The target is a GFA family protein from unclassified Colwelliaceae.

Target sequence: MNVTGQCQCGAIHYQIKGELLATLMCYCTECHKVSAGYGTMTVLIDQHDFHLTKGALKVWQRSSDSGNINRAYFCGDCGNRIYHQNPNKPDIIRLKTGTLANSANYTPKAHLWLKSAPDWVLIPKNTLTFQTQPLLADLLALIKER

Starting minibinder: SEARRRLEELIERLRRAETREEAAEIMEEMGEVAAKEMKSSRSMLVMRIAQSEMLDNFDEISREEMAEFWRFFFRVYLR

Predicted complex (target, then binder):
Amino acid sequence: MNVTGQCQCGAIHYQIKGELLATLMCYCTECHKVSAGYGTMTVLIDQHDFHLTKGALKVWQRSSDSGNINRAYFCGDCGNRIYHQNPNKPDIIRLKTGTLANSANYTPKAHLWLKSAPDWVLIPKNTLTFQTQPLLADLLALIKER
Amino acid sequence: SEARRRLEELIERLRRAETREEAAEIMEEMGEVAAKEMKSSRSMLVMRIAQSEMLDNFDEISREEMAEFWRFFFRVYLR
């Protein structure tokens, strides 16, 4: 059974054909700006499992001081971010979990960048927590172990 | 198993590697050995990510840390 999702206005529809590798919350300061809130919830997906089924995505990107590129794919009609990707390491995309159908069914397995989280944020017990973030391979292996 | 022993030998060689090129060659061989035993394309994807991250951060990740990761990785992804 494949998972589906859409942007807020419905101009973008997509389908995920494959396993969701991980569901995460990130509280870094860039994620504050992306959400206009306290963080973003994302699911990590093999890029080859994402399939656009309606519409076309607009692109915006930013380079960090380290040279990493964060490319955002979003709906041009309503602005809703669908996923982010580093084009130099394209195998994994970071899909915005709130755009998935039945998004309430997804719970984060890990919480990243607690160093930047507001003091009032409470983290459920029995989840992985990090003050910043681990290497991606470490994170994926730790989630698989649990 | 024979593959698991070979992977342990490669991990020990990685622990002693002095250059990025040496580490890359050893990890490429690990991938070849592991590909015969891995259960899914997901495992191989995670392995490629790890290799890329270790090489990109070669000066920041010690050879001992690399070896510890691979022992952990194969414990999780091989039976």

All structures here are computed, and the effect of each substitution is inferred from those predictions, with nothing measured.

Round 1 changes binder isoleucine 61 to valine, at a loop position that only grazes the target's Leu135. The substitution is predicted to preserve binding, so the starting design remains the current lead. Valine makes the same glancing contact, which suggests the lost carbon contributes little.

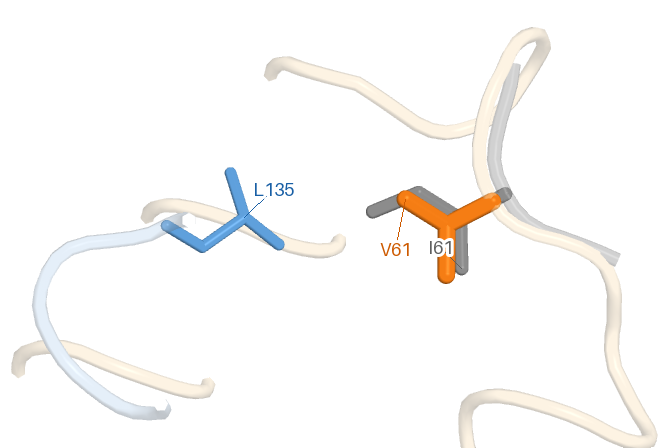
Isoleucine 61 to valine beside target Leu135, with the old side chain in gray, the new one in orange and target residues in blue. These views use one predicted model apiece and draw its polar contacts as dashes; a bond that most other predictions lack is treated as absent in the text.

Round 2 combines arginine 42 to tyrosine with tyrosine 77 to tryptophan. On binder helix 3, Arg42 lies against target Glu19 and Leu21 and forms a salt bridge with Glu19. On helix 4, Tyr77 rests on target Ala141 and Lys144. Predicted call: reduced binding, so both are dropped. Neither new residue can be placed reliably. The lost charge pair or the bulkier ring could be responsible.

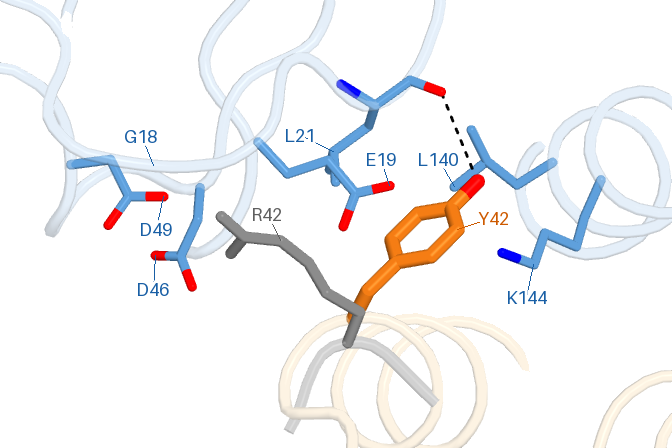
Arginine 42 to tyrosine, with target residues including Glu19, Leu21 and Asp49.

Round 3 tries arginine 42 to glutamine with alanine 50 to leucine. Arg42 has the contacts just described, while Ala50, on the same helix, brushes target Ala137. This mutant should bind far less avidly than the current lead and is set aside. Its binding pose is uncertain. Leucine may crowd the target helix, but its effect can't be separated from the glutamine's.

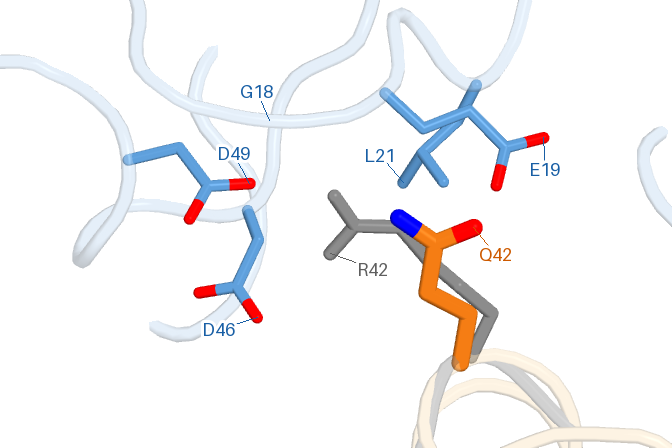
Arginine 42 to glutamine, laid onto the earlier design's pose, near target Glu19, Leu21 and Asp49.

Round 4 pairs serine 40 to aspartate with valine 76 to leucine. Ser40 sits in a loop without lasting target contact, and Val76, on helix 4, leans on target Lys144 and Glu145. The pair is classed as affinity-neutral in the prediction and isn't kept. Asp40 stays clear of the target, and Leu76 only skims Ala141. Binder Arg42 gains a hydrogen bond to the Leu140 backbone, while binder Phe72 loses touch with Glu145 and Tyr77 with Lys144. These shifts may roughly cancel.

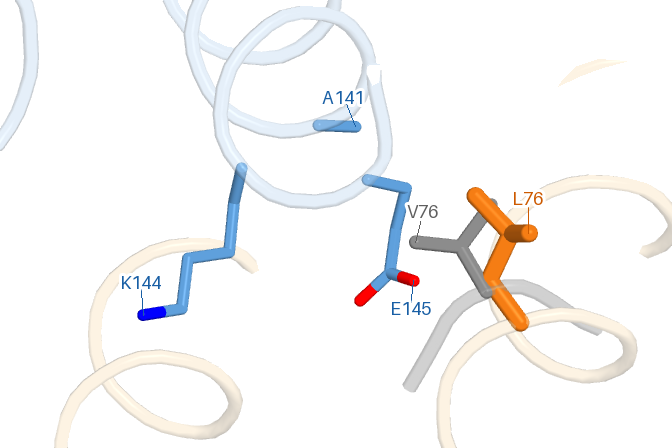
Valine 76 to leucine beside target Ala141, Lys144 and Glu145.

Round 5 makes two substitutions in helix 3, valine 46 to phenylalanine and isoleucine 49 to leucine. Val46 touches target Ala137 and Leu140, and Ile49 nestles among target Ile92, Leu136 and Ala137. If you make both, predicted binding goes down sharply, so the lead stands. No dependable pose emerges. Both replacements are hydrophobic, so the likely problem is the size or shape of one or both against this nonpolar patch.

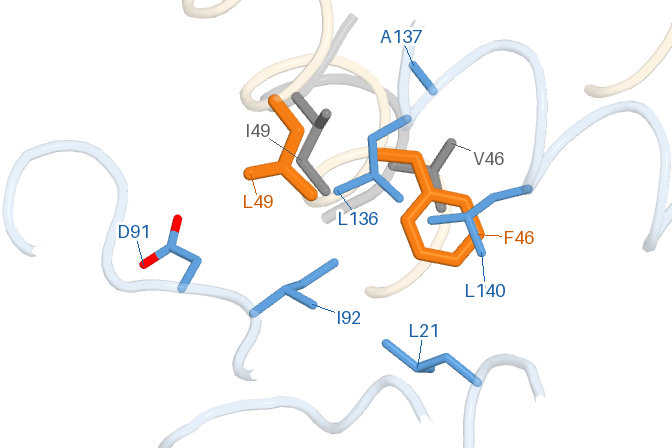
Valine 46 to phenylalanine and isoleucine 49 to leucine, with target residues including Ile92, Leu136, Ala137 and Leu140.

Round 6 changes serine 43 to aspartate, at a helix 3 position with no consistent target contact. Engineered into the current lead, it tightens predicted binding by a large margin, and this becomes the new lead. Asp43 forms a salt bridge with target Lys144. Binder Tyr77 also gains a hydrogen bond to the Leu140 backbone, while Arg42 gives up its bridge to Glu19. The new charge pair probably helps hold the binder against the target helix that carries Leu140 and Lys144.

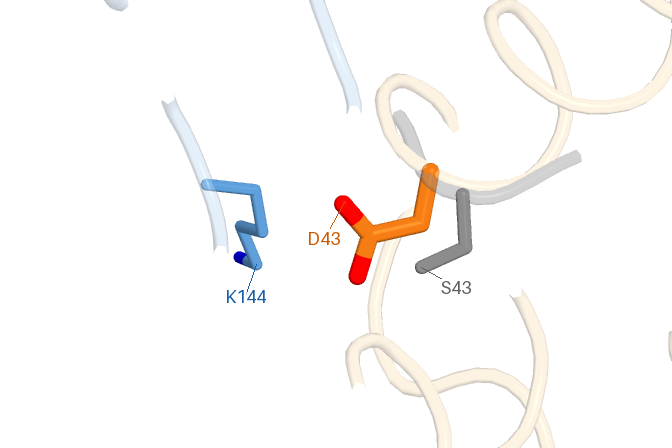
Serine 43 to aspartate beside target Lys144.

Round 7 takes lysine 36 to arginine on helix 2, where the lysine makes no regular contact with the target. The predicted call is essentially no change in binding, and lysine stays. Arginine doesn't engage the target either, so a swap that keeps the charge presumably has little to act on.

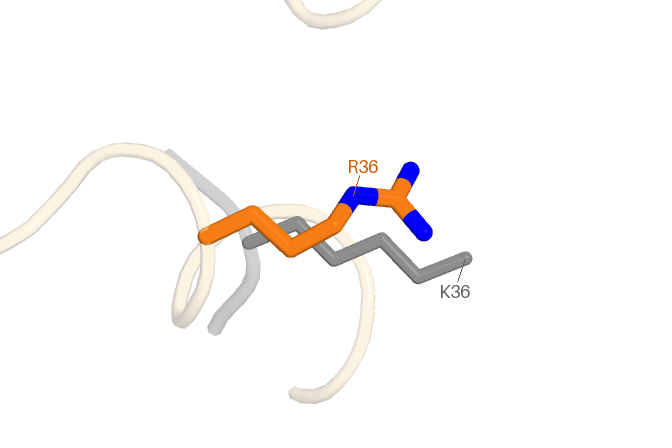
Lysine 36 to arginine, with no target residue close enough to draw.

Round 8 combines arginine 42 to glutamate with phenylalanine 72 to tryptophan. In the current lead, Arg42 touches target Gly18 and Leu21 and pairs with target Asp49. Phe72, on helix 4, lies across target Ala141, Leu142 and Glu145. The mutant should bind more avidly, and both substitutions are carried forward.

Trp72 keeps those contacts and adds a hydrogen bond to Glu145, something the indole NH can offer and phenylalanine cannot. Glu42 touches Glu19 and Leu21 and hydrogen bonds to the Glu19 backbone, though it brings its negative charge close to Asp49. Binder Arg79 also picks up a hydrogen bond to the Glu145 backbone. Either substitution, or both, could supply the gain.

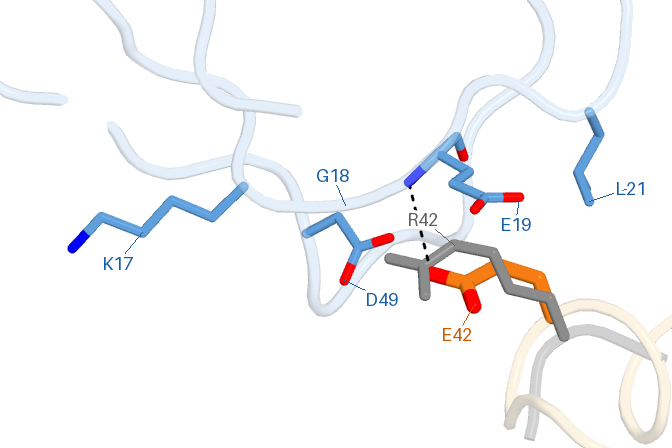
Arginine 42 to glutamate, with target residues including Glu19, Leu21 and Asp49.

Round 9 shortens glutamate 53 to aspartate. From helix 3, Glu53 lies along target Leu135 and Leu136 and hydrogen bonds to the backbone of Leu136 and Ala137. The modelled result is strongly affinity-reducing, so glutamate is retained. Asp53 loses those contacts and pairs with target Lys89 instead. Leu136 and Ala137 begin a helix, where exposed backbone NH groups welcome a carboxylate. Glutamate probably caps that helix, and aspartate seems to fall one methylene short.

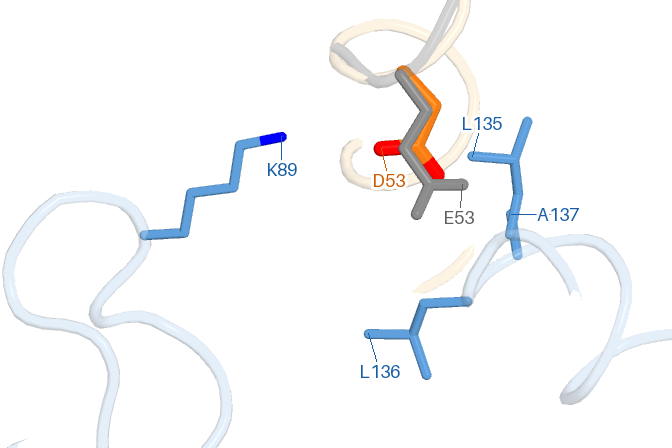
Glutamate 53 to aspartate, with target Lys89, Leu135, Leu136 and Ala137.

Round 10 changes valine 76 to phenylalanine, where the valine sits against target Lys144 and Glu145. Make this substitution and expected binding drops steeply, so it goes no further. The ring's position can't be modelled with confidence. Since leucine was tolerated in round 4, albeit alongside another substitution, the site may accept a modest aliphatic group but lack room for a rigid ring.

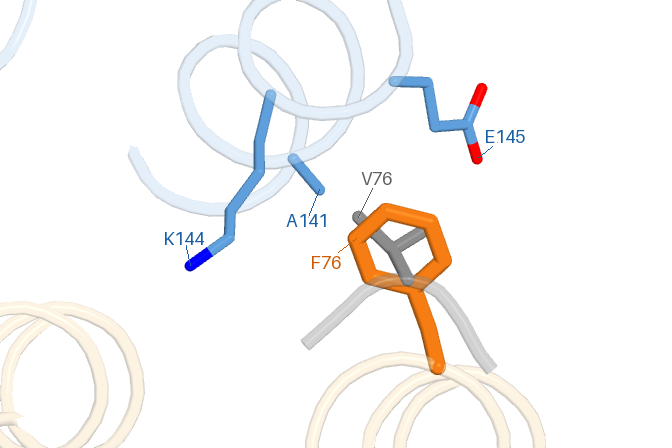
Valine 76 to phenylalanine beside target Ala141, Lys144 and Glu145.

Round 11 pairs glutamate 53 to glutamine with tyrosine 77 to histidine. Glu53 holds the backbone of target Leu136 and Ala137, while Tyr77 contacts Ala141 and Lys144 and hydrogen bonds to the Leu140 backbone. Together the substitutions greatly loosen predicted binding, and neither is kept. The pose is unreliable. Glutamine has the length for helix capping but no charge, and histidine lacks the reach of tyrosine's hydroxyl, so either could be costly.

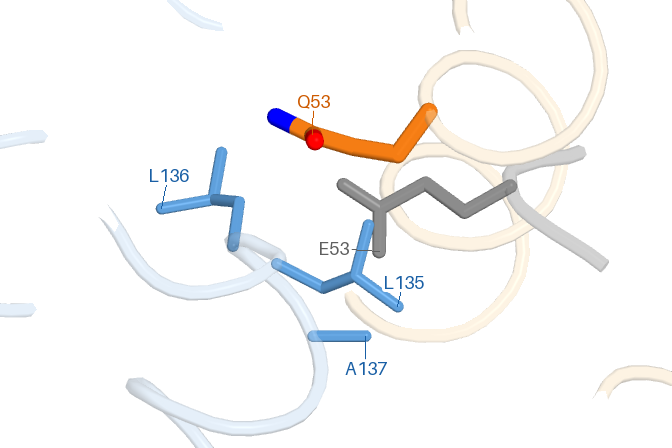
Glutamate 53 to glutamine, with target Leu135, Leu136 and Ala137.

Round 12 tries arginine 6 to valine with glutamate 42 to arginine. Arg6, on helix 1, has no stable target contact. Glu42 touches target Glu19 and Leu21, bonds to the Glu19 backbone and sits near Asp49. Predicted call: much weaker binding, leaving the lead as it is. Neither residue gets a trustworthy placement, and the contacts don't explain so large a drop, since earlier leads carried Arg42. Valine might unsettle helix 1, or arginine might suit the Trp72 design less well.

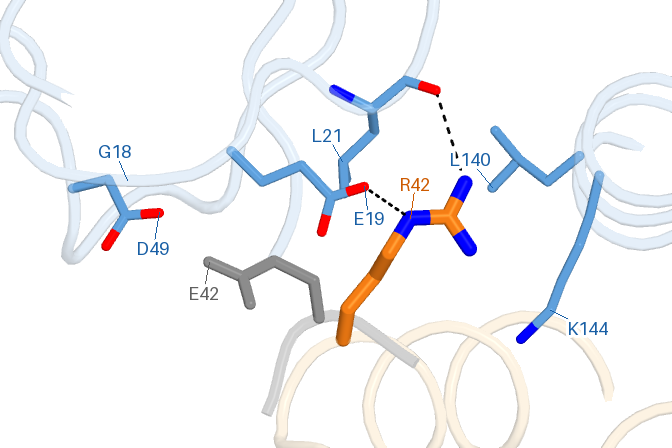
Glutamate 42 to arginine, with target residues including Glu19, Leu21 and Asp49.

Round 13 trims glutamate 42 to alanine, removing the side chain that lies against target Glu19 and Leu21, close to Asp49. This mutant should bind more avidly than the current lead, which it replaces. Ala42 simply touches Glu19, with no hydrogen bond and no charge to clash with Asp49. Relief of that repulsion, perhaps helped by alanine's liking for helices, plausibly outweighs the lost contacts.

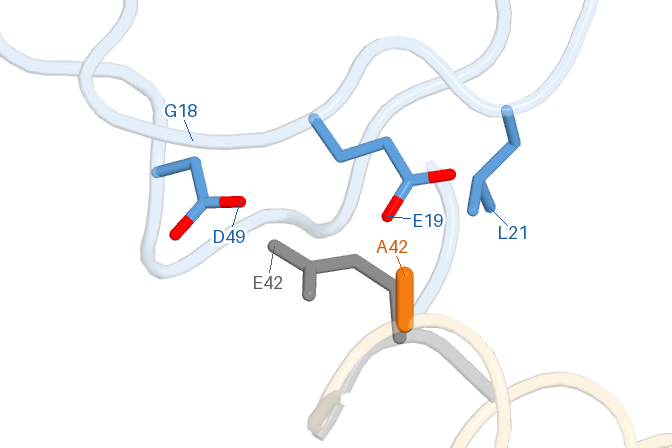
Glutamate 42 to alanine, with target Gly18, Glu19, Leu21 and Asp49.

Round 14 combines valine 46 to isoleucine with phenylalanine 69 to histidine. Val46 now contacts target Leu140, and Phe69, on helix 4, covers target Ala137. The prediction classes the pair as affinity-reducing, and it is dropped. Ile46 still meets Leu140, while His69 trades the Ala137 contact for a hydrogen bond to Asp138. Binder Ile49 also loses Ala137, and Tyr77 loses its bond to the Leu140 backbone. The new hydrogen bond, even with binder Asp43 no longer close to Glu19, apparently can't repay that looser fit. Which substitution causes it is unclear.

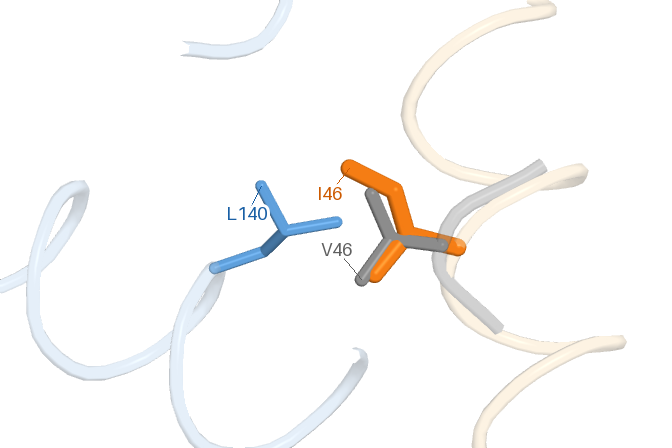
Valine 46 to isoleucine beside target Leu140.

Round 15 changes glutamate 53 to alanine, at the position that touches target Leu135 and bonds to the backbone of Leu136 and Ala137. If you make this substitution, predicted binding falls a long way, so Glu53 stays. The model finds no convincing pose. Alanine has neither the reach nor the charge to cap the target helix, which fits the aspartate and glutamine results.

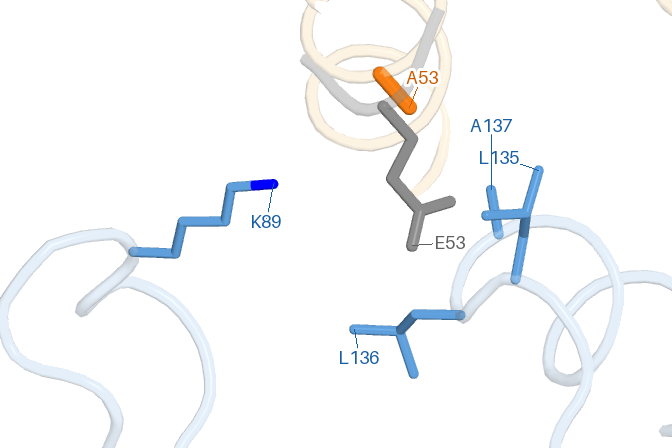
Glutamate 53 to alanine, with target Lys89, Leu135, Leu136 and Ala137.

Round 16 pairs aspartate 43 to tryptophan with arginine 48 to histidine. Asp43 bridges to target Lys144, though it also lies near the like-charged Glu19. Arg48, on the same helix, only just reaches target Asp91. Built into the current lead, the pair loosens predicted binding severely and is discarded. The new side chains can't be positioned with any certainty. Losing the salt bridge is a likely cause given round 6, but tryptophan's bulk or the histidine may contribute.

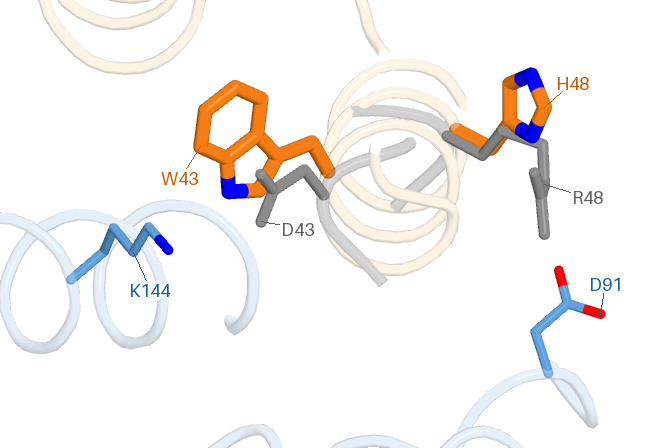
Aspartate 43 to tryptophan and arginine 48 to histidine, with target Asp91 and Lys144.

The best design overall comes from round 13 and differs from the start by Ala42, Asp43 and Trp72. Its interface is modelled with confidence, and it is predicted to bind far better than the starting design.

Final sequence: SEARRRLEELIERLRRAETREEAAEIMEEMGEVAAKEMKSSADMLVMRIAQSEMLDNFDEISREEMAEFWRWFFRVYLR

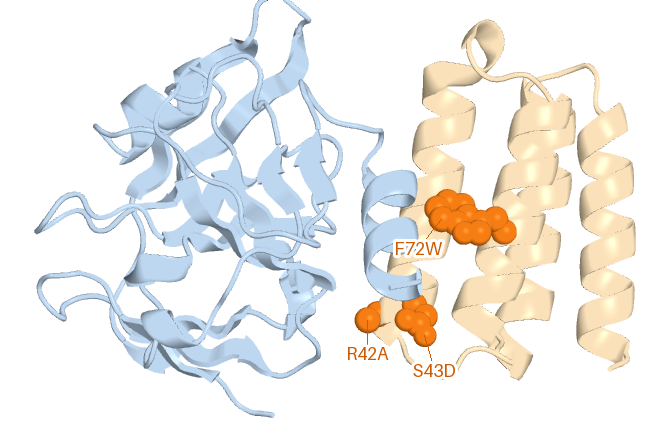
The final complex, with the target in pale blue, the binder in pale orange and side chains that differ from the start as orange spheres.

For this target, the predictions favor binder helices 3 and 4 gripping the target helix from Leu136 to Glu145. The clearest needs are two acids on the binder: glutamate at 53 to cap that helix, and aspartate at 43 to pair with Lys144. At binder position 42, facing target Glu19 and Asp49, small neutral alanine is preferred to glutamate.

The favored nonpolar contacts come from binder Val46, Ile49 and Phe69, which meet target Ile92, Leu136, Ala137 and Leu140. Binder Trp72 and Tyr77 supply rings that also donate hydrogen bonds, to Glu145 and the Leu140 backbone. All five were varied only in pairs, so their individual importance is less certain. Binder Leu45, against target Asp46, Asp91 and Ile92, and binder Asp56, paired with Lys89, also contribute contacts but were never varied.

The predictions argue against shortening or neutralizing binder Glu53, giving up Asp43, or putting phenylalanine in place of compact Val76, and they suggest caution with extra bulk at 46 and 50. Conservative swaps at peripheral binder positions 36 and 61 offer no predicted gain.